Sequence changes in a minibinder against ribosomal protein bS6

The target was small ribosomal subunit protein bS6 from Nitrospirota.

Target sequence: MELYESLFIIRPTLSDEETTTLIEKMKGTVTKNGATLVRAENWGRKKLAYEIKRERKGTYVYFYFQGPGTTIADLERAYRLEDSIIKFLTVKLEQEPAPPRGAPVAAPAAQGATVGGVQ

Starting binder sequence: GKSMSRKELRKEFAKLLKELGKKYNNKEVAKKFKEMIEAIIEAFNNKQLAILLETLRKALKEGATAAEIGAILLSFDAAAERERERAQ

Folding the sequences together gives this model.
């Protein structure tokens, strides 16, 4: 069992409903392979483009999950099949990522999607 | 000056990658960021690279997590791809 963070960018042309549906689809891809999705966060459109004027916008989504290495291959394949996912990055972690600042919780149940677990 | 040479930019990114590796203490994170930055260097012009460098340095100074650095890199990679499409 390995720890992973995965980020992906969704085209800004999707409606909020379409965006939510796509995020839920990707969450399902993580959990169907036996991985535990610990956190799923929608980081919004302006999270990282602040320093780049006239930057192309996109919705940034963050997953933190635990699972076998095969989860990565399936997740990134699913990303590649989606026209609306323009870029992604998945990184293997050696330790749990820092908790979100401002809400120091041991488990991020209040911010993540609830797939296969709490809430 | 205003514009850094490609060689100067590569040197500054190498320094930045060392700082990222020490800060996050994670070989896989360091390796992945190196790969992304090298790919972005090959796709971006020097002006865009200078903006990326400054953006990453500012984020590190403000306490960015590895994931937030990763998101910055993805943002610039997406912008670089858009610029290539407009030029073609």
């Amino acid at each position: 069992m390995e720890l992973y963070e995965s980020l992906f960018i969704i085209r800004p042309t999707l409606s909020d409903e379409e965006t939510t549906t796509l995020i839920e689809k990707m969450k399902g891809t993580v959990t169907k392979n036996g991985a535990t999705l610990v956190r799923a966060e929608n980081w919004g459109r302006k999270k990282l483009a602040y320093e780049i004027k006239r930057e192309r916008k996109g919705t940034y989504v963050y997953f933190y999950f635990q699972g076998p290495g095969t989860t990565i291959a399936d997740l990134e394949r699913a990303y590649r099949l989606e026209d609306s996912i323009i870029k992604f990055l998945t990184v293997k972690l050696e330790q749990e990522p820092a908790p979100p600042r401002g809400a120091p919780v041991a488990a991020p149940a209040a911010q993540g999607a609830t797939v296969g677990g709490v809430q | 000056g205003k514009s850094m040479s490609r060689k100067e930019l590569r040197k500054e990114f190498a320094k930045l990658l060392k700082e990222l590796g020490k800060k996050y203490n994670n070989k896989e994170v360091a390796k992945k960021f190196k790969e992304m930055i090298e790919a972005i260097i090959e796709a971006f012009n020097n002006k865009q690279l200078a903006i990326l460098l400054e953006t990453l340095r500012k984020a590190l100074k403000e306490g960015a997590t590895a994931a937030e650095i990763g998101a910055i890199l993805l943002s610039f990679d997406a912008a670089a791809e858009r610029e290539r499409e407009r030029a073609q």

All structures, and the effects of all changes, were computed predictions rather than measurements.

(1) The change E28→R replaced a glutamate in binder helix 2 that lay against target K92. Taken alone, this variant was predicted to bind about as tightly as the starting design, which remained the current lead. R28 still touched K92, and bringing the two positive charges together carried no evident net cost.

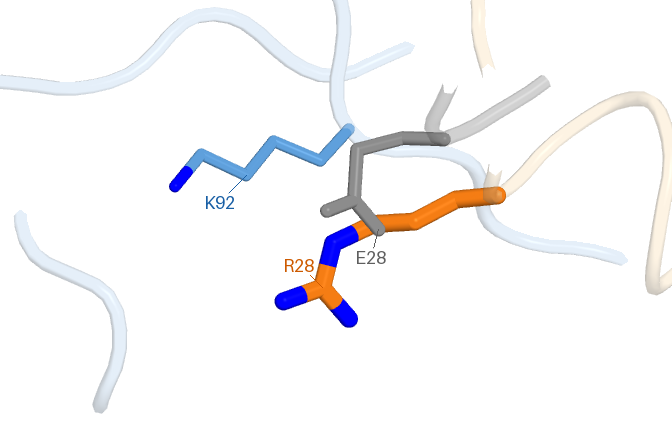
E28→R beside target K92, with the old side chain in gray, the new one in orange and target residues in blue. Each close-up shows one of several predicted models, with close polar atoms joined by dashes; a bond that most other predictions lack is treated as absent in the text.

(2) E28→Q put a neutral amide at the same position beside target K92. With this change, modelled binding came out about equal to that of the current lead, which was retained. Q28 kept the contact, and the similar results for glutamate, arginine and glutamine suggested that charge mattered little here.

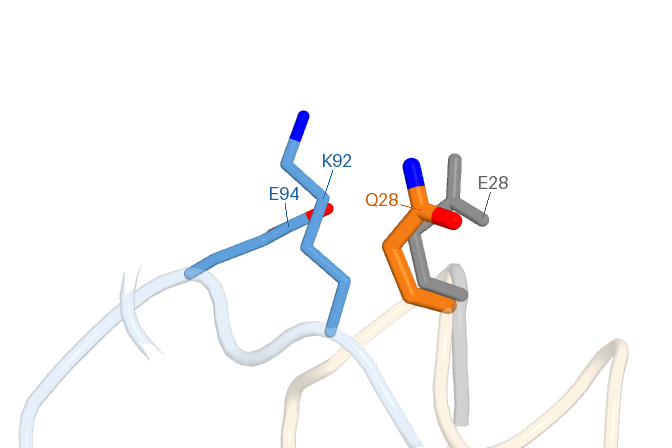
E28→Q with target K92 and E94.

(3) E68→D shortened an acidic residue in binder helix 4 that rested on target W43 and formed a salt bridge with target R101. The predicted effect on binding was favorable, and the variant became the current lead. D68 gave up both interactions, instead touching target P100 and R101 and hydrogen bonding to the backbone of R101 and G102. The shorter side chain probably held its carboxylate at a better distance from this loop's backbone amides.

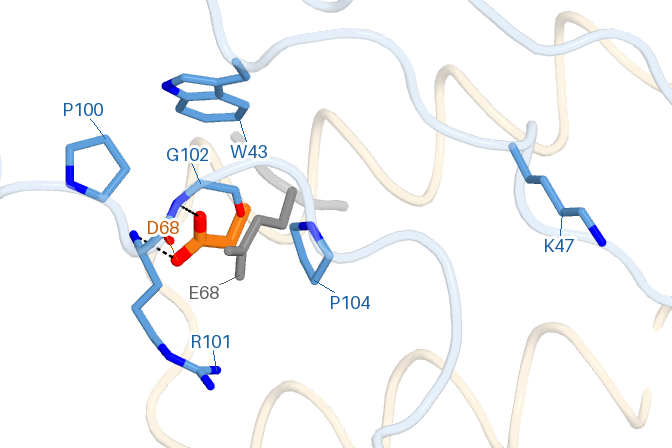
E68→D with target W43, P100, R101 and G102.

(4) A78→Y enlarged a helix 4 residue that only grazed target L48, I86 and K87. With tyrosine, the binder was expected to bind more avidly, and the change was carried forward. Y78 packed against those same residues, its ring apparently filling space that a methyl group could not.

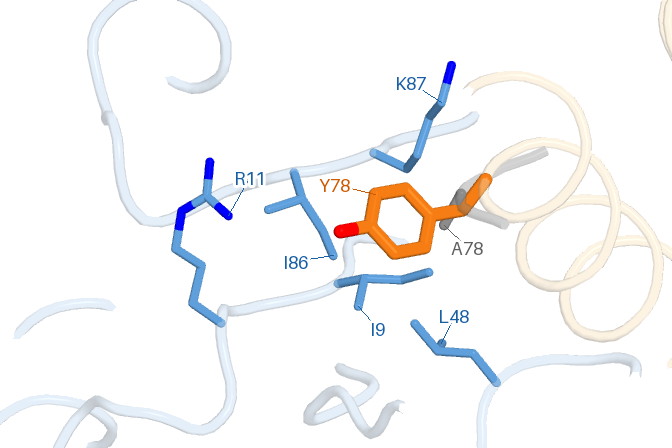
A78→Y with target L48, I86 and K87.

(5) G70→M added a side chain where helix 4 made only glancing contact with target L7 and L89. On its own, the change was predicted to weaken binding relative to the current lead and was dropped. M70 reached target E5, L7, L89 and V91, so lack of contact did not explain the result. Methionine may have crowded the helix against the target's strands.

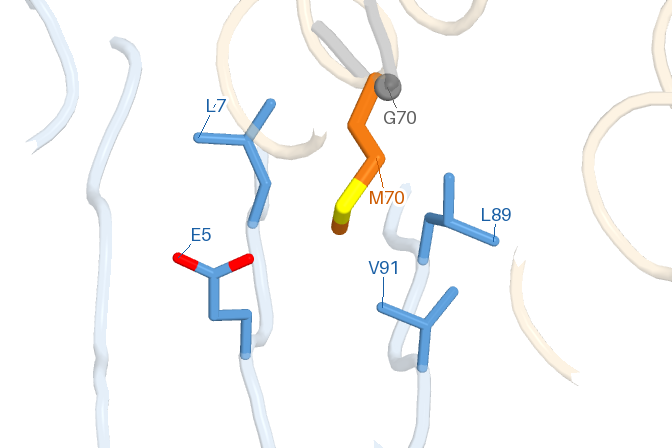
G70→M with target E5, L7, L89 and V91.

(6) A67→W, G70→W and L74→F placed aromatic rings along helix 4. Binder A67 had touched target Y62 and P100, G70 had skimmed target L7 and L89, and L74 had nestled against target L7, K87, F88 and L89. With these changes, computed binding came out far weaker than for the current lead, and none was kept. The binder could not be placed reliably on the target. Excess bulk was a plausible cause, although no single change could be blamed.

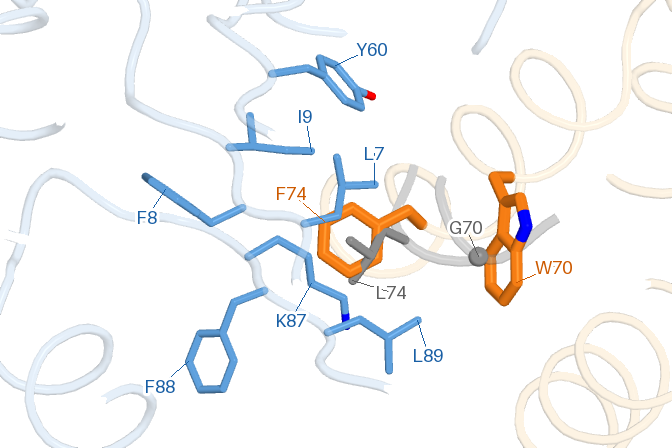
L74→F and G70→W with target L7, K87, F88 and L89.

(7) N25→K altered a binder loop residue that brushed target E94. It came with L74→V and F76→T in helix 4, where leucine contacted target L7, K87, F88 and L89, and phenylalanine contacted target A49. The predicted verdict on binding was unfavorable, so the current lead stood. The binder shifted: K25 had no consistent partner, V74 met target I9, K87 and L89, and T76 scarcely reached A49. Reduced hydrophobic packing may have contributed, but the changes were not separated.

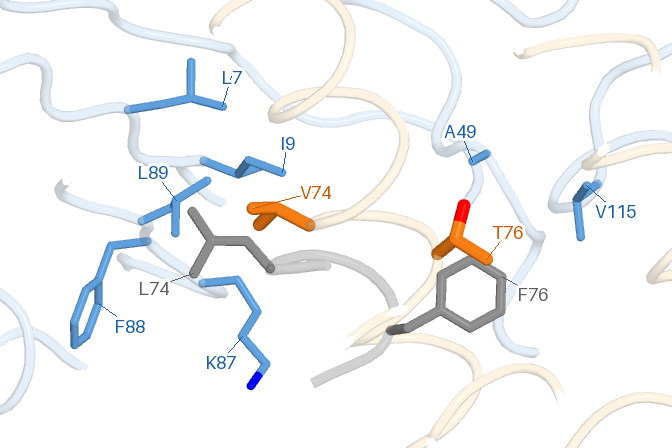
L74→V and F76→T with target L7, I9, A49, K87, F88 and L89.

(8) E28→D shortened the residue beside target K92, while F44→L altered a binder loop position with no regular target contact. With both, the binder was expected to bind more avidly, and this variant became the current lead. D28 stayed against K92 and added a hydrogen bond to its backbone, whereas L44 remained unengaged and binder S75 lost its hydrogen bond to target Y60. The new backbone bond offered an explanation, although an indirect contribution from L44 could not be excluded.

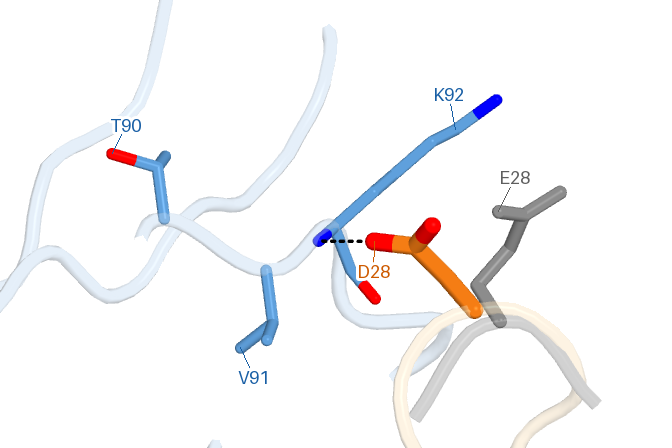
E28→D with target T90, V91 and K92, the old binder superimposed on the new pose.

(9) N26→S and N45→P in binder loops were combined with K47→R in helix 3. N26 had hydrogen bonded to the backbone of target K92, N45 had lacked a stable target contact, and binder K47 had touched target I52. Taken together, the changes were predicted to tighten binding, and all entered the current lead. S26 preserved the backbone bond, neither P45 nor R47 engaged the target consistently, and binder Y78 gained contact with target R56. These contacts did not reveal which change helped.

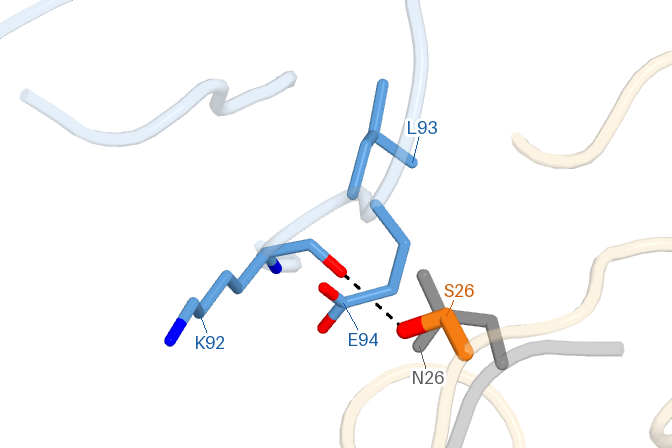
N26→S with target K92, L93 and E94.

(10) F76→Y added a hydroxyl to a helix 4 ring lying against target A49 and A106. With this change, modelled binding came out about level with the current lead, and phenylalanine was retained. Y76 kept the A49 contact but not that with A106, suggesting that either ring served adequately.

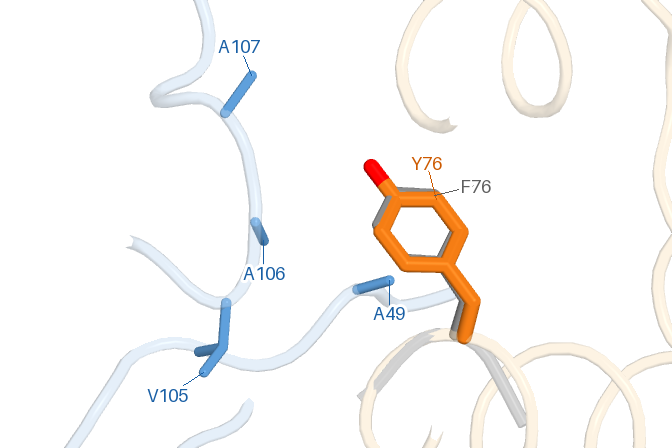
F76→Y with target A49, V105 and A106.

(11) L74→E introduced a charge where helix 4 packed against target L7, I9, F88 and L89. The predicted effect on binding was strongly unfavorable, and the change was discarded. No dependable binding arrangement emerged. Burying a carboxylate among nonpolar groups strips it of water without compensation, which probably made this patch unsuitable for glutamate.

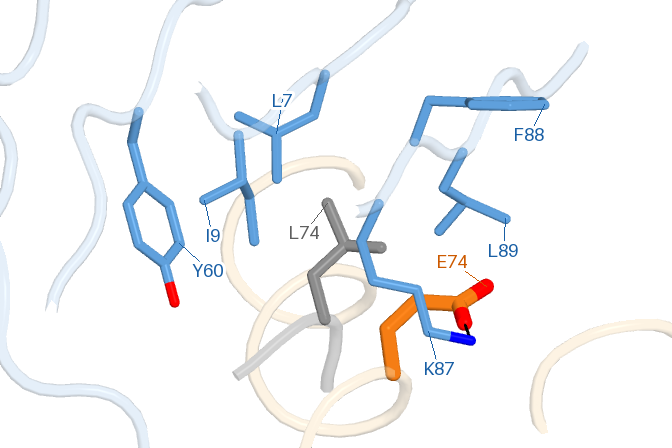
L74→E with target L7, I9, F88 and L89.

(12) S26→K and S75→I replaced two binder serines. S26 had hydrogen bonded to the backbone of target K92, while S75 in helix 4 had bonded to the backbone of target A49 and V105 and rested against V105. With the pair, the binder was expected to bind far less avidly than the current lead, which kept both serines. K26 only grazed target E94, and I75 lay against target L48 and Y60. Loss of the backbone bonds was a likely cause, though each position's share was unknown.

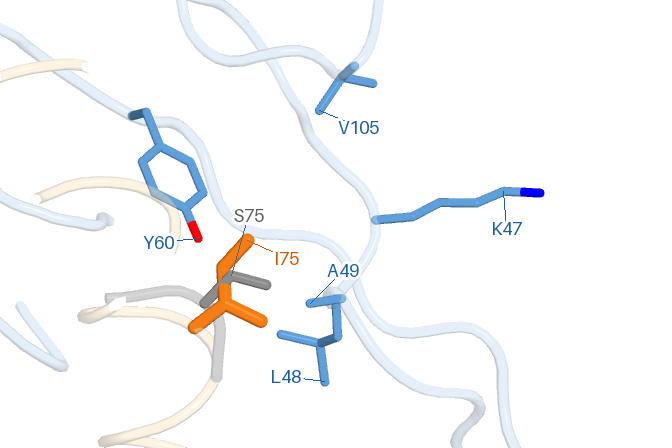
S75→I with target L48, A49, Y60 and V105.

(13) F76→I and R82→F both lay in helix 4. F76 had touched target A49 and A106, while R82 had formed a salt bridge with target E51 near the positively charged target R54 and R56. As a pair, the changes were predicted to loosen binding and were not adopted. The binder moved, bringing I76 against target Y50 and F82 against R56, and binder Y78 lost contact with target L48. Removal of the ring at 76, the salt bridge or both may have unseated the helix.

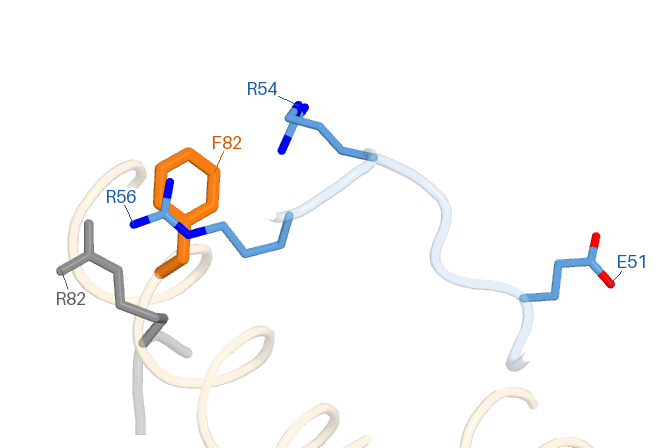
R82→F with target E51, R54 and R56.

(14) D77→K and Y78→F altered neighbors in helix 4. D77 had formed a salt bridge with target K87, and Y78 had touched target L48, R56, I86 and K87 while hydrogen bonding to R56. With these changes, computed binding came out weaker, leaving the current lead in place. K77 set a positive charge near K87, and F78 kept the packing without the hydrogen bond. Either lost polar interaction could have accounted for the decline.

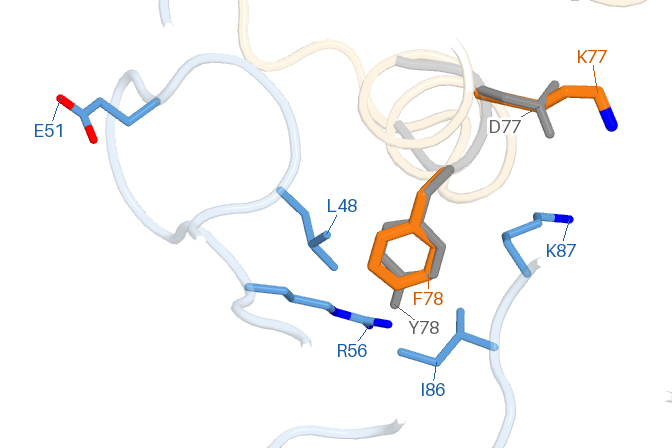
Y78→F and D77→K with target L48, R56, I86 and K87.

(15) S26→D replaced the loop serine bonded to the backbone of target K92. The predicted verdict on binding was strongly unfavorable, and serine stayed. D26 bonded instead to the backbone of target E94, close to that residue's negative charge. Binder D28 gained a salt bridge with K92 but also approached E94, and binder D28 and K32 lost their bonds to the backbone of target K92 and T90, respectively. Charge repulsion and the disrupted hydrogen bonds probably outweighed the new interactions.

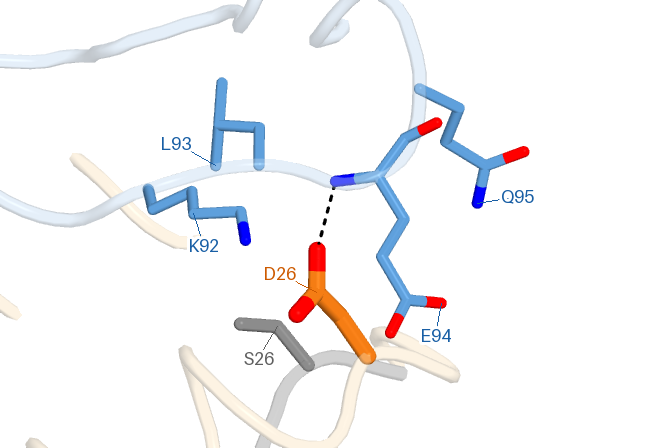
S26→D with target K92, L93 and E94.

(16) V29→L in helix 2, T65→W in a loop and Y78→N in helix 4 were made together. V29 had touched target V91, T65 had touched target A98 and P100, and Y78 had engaged target L48, R56, I86 and K87. With this combination, the binder was expected to bind far less avidly than the current lead, and the variant was set aside. In a shifted pose, L29 still met V91 and W65 added target P99, but N78 retained only K87, and binder A67 and D68 lost contact with P100. Both the missing tyrosine ring and crowding by tryptophan were possible causes.

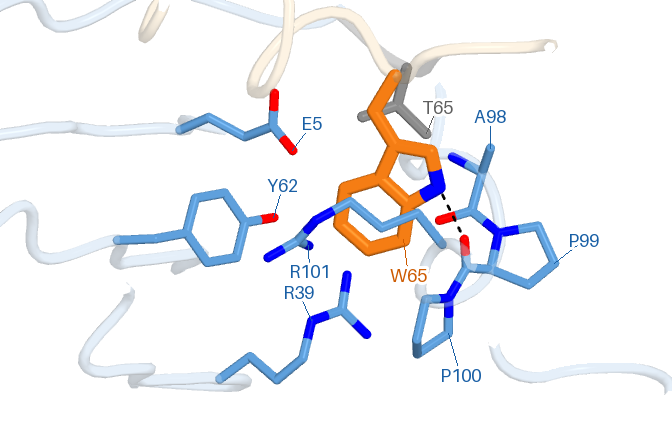
T65→W with target A98, P99, P100 and R101.

The best design overall was variant 9, which carried N26→S, E28→D, F44→L, N45→P, K47→R, E68→D and A78→Y. It was predicted to bind far better than the starting design, and its interface was modelled with confidence.

Final binder sequence: GKSMSRKELRKEFAKLLKELGKKYNSKDVAKKFKEMIEAIIEALPNRQLAILLETLRKALKEGATAADIGAILLSFDYAAERERERAQ

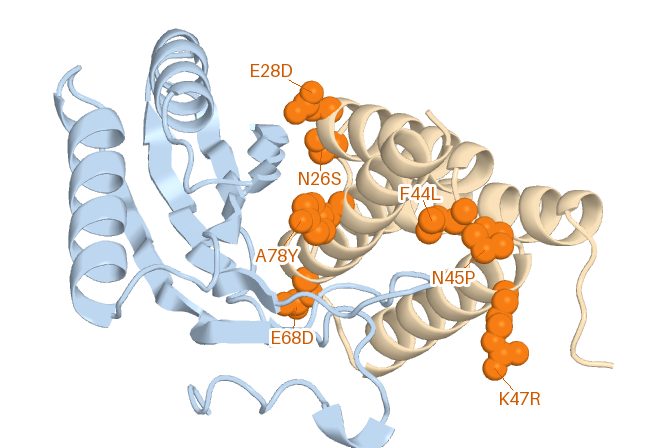
The final complex, with the target in pale blue, the binder in pale orange and side chains that differ from the start as orange spheres.

Against this target, the predictions favored an interface carried mainly by binder helix 4. Leucine at 74 suited the nonpolar patch around target L7, I9 and L89, tyrosine at 78 spanned target L48, R56, I86 and K87, and aspartate at 68 bonded to the backbone of the target loop from R101 to A103. Each was supported by a single change, and either phenylalanine or tyrosine served at 76. Combined changes gave less direct support for serine at 75, an acid at 77 facing target K87, and arginine at 82 facing target E51. At a second site, the favored design met the backbone of target K92 with short polar side chains, a neutral serine at binder position 26 and aspartate at 28.

The predictions argued most clearly against a negative charge at binder position 26 or 74, and also against replacing glycine at 70 with a large side chain. Added bulk at 65, 67 or 75 appeared only in poorly faring combinations and so warranted more tentative caution.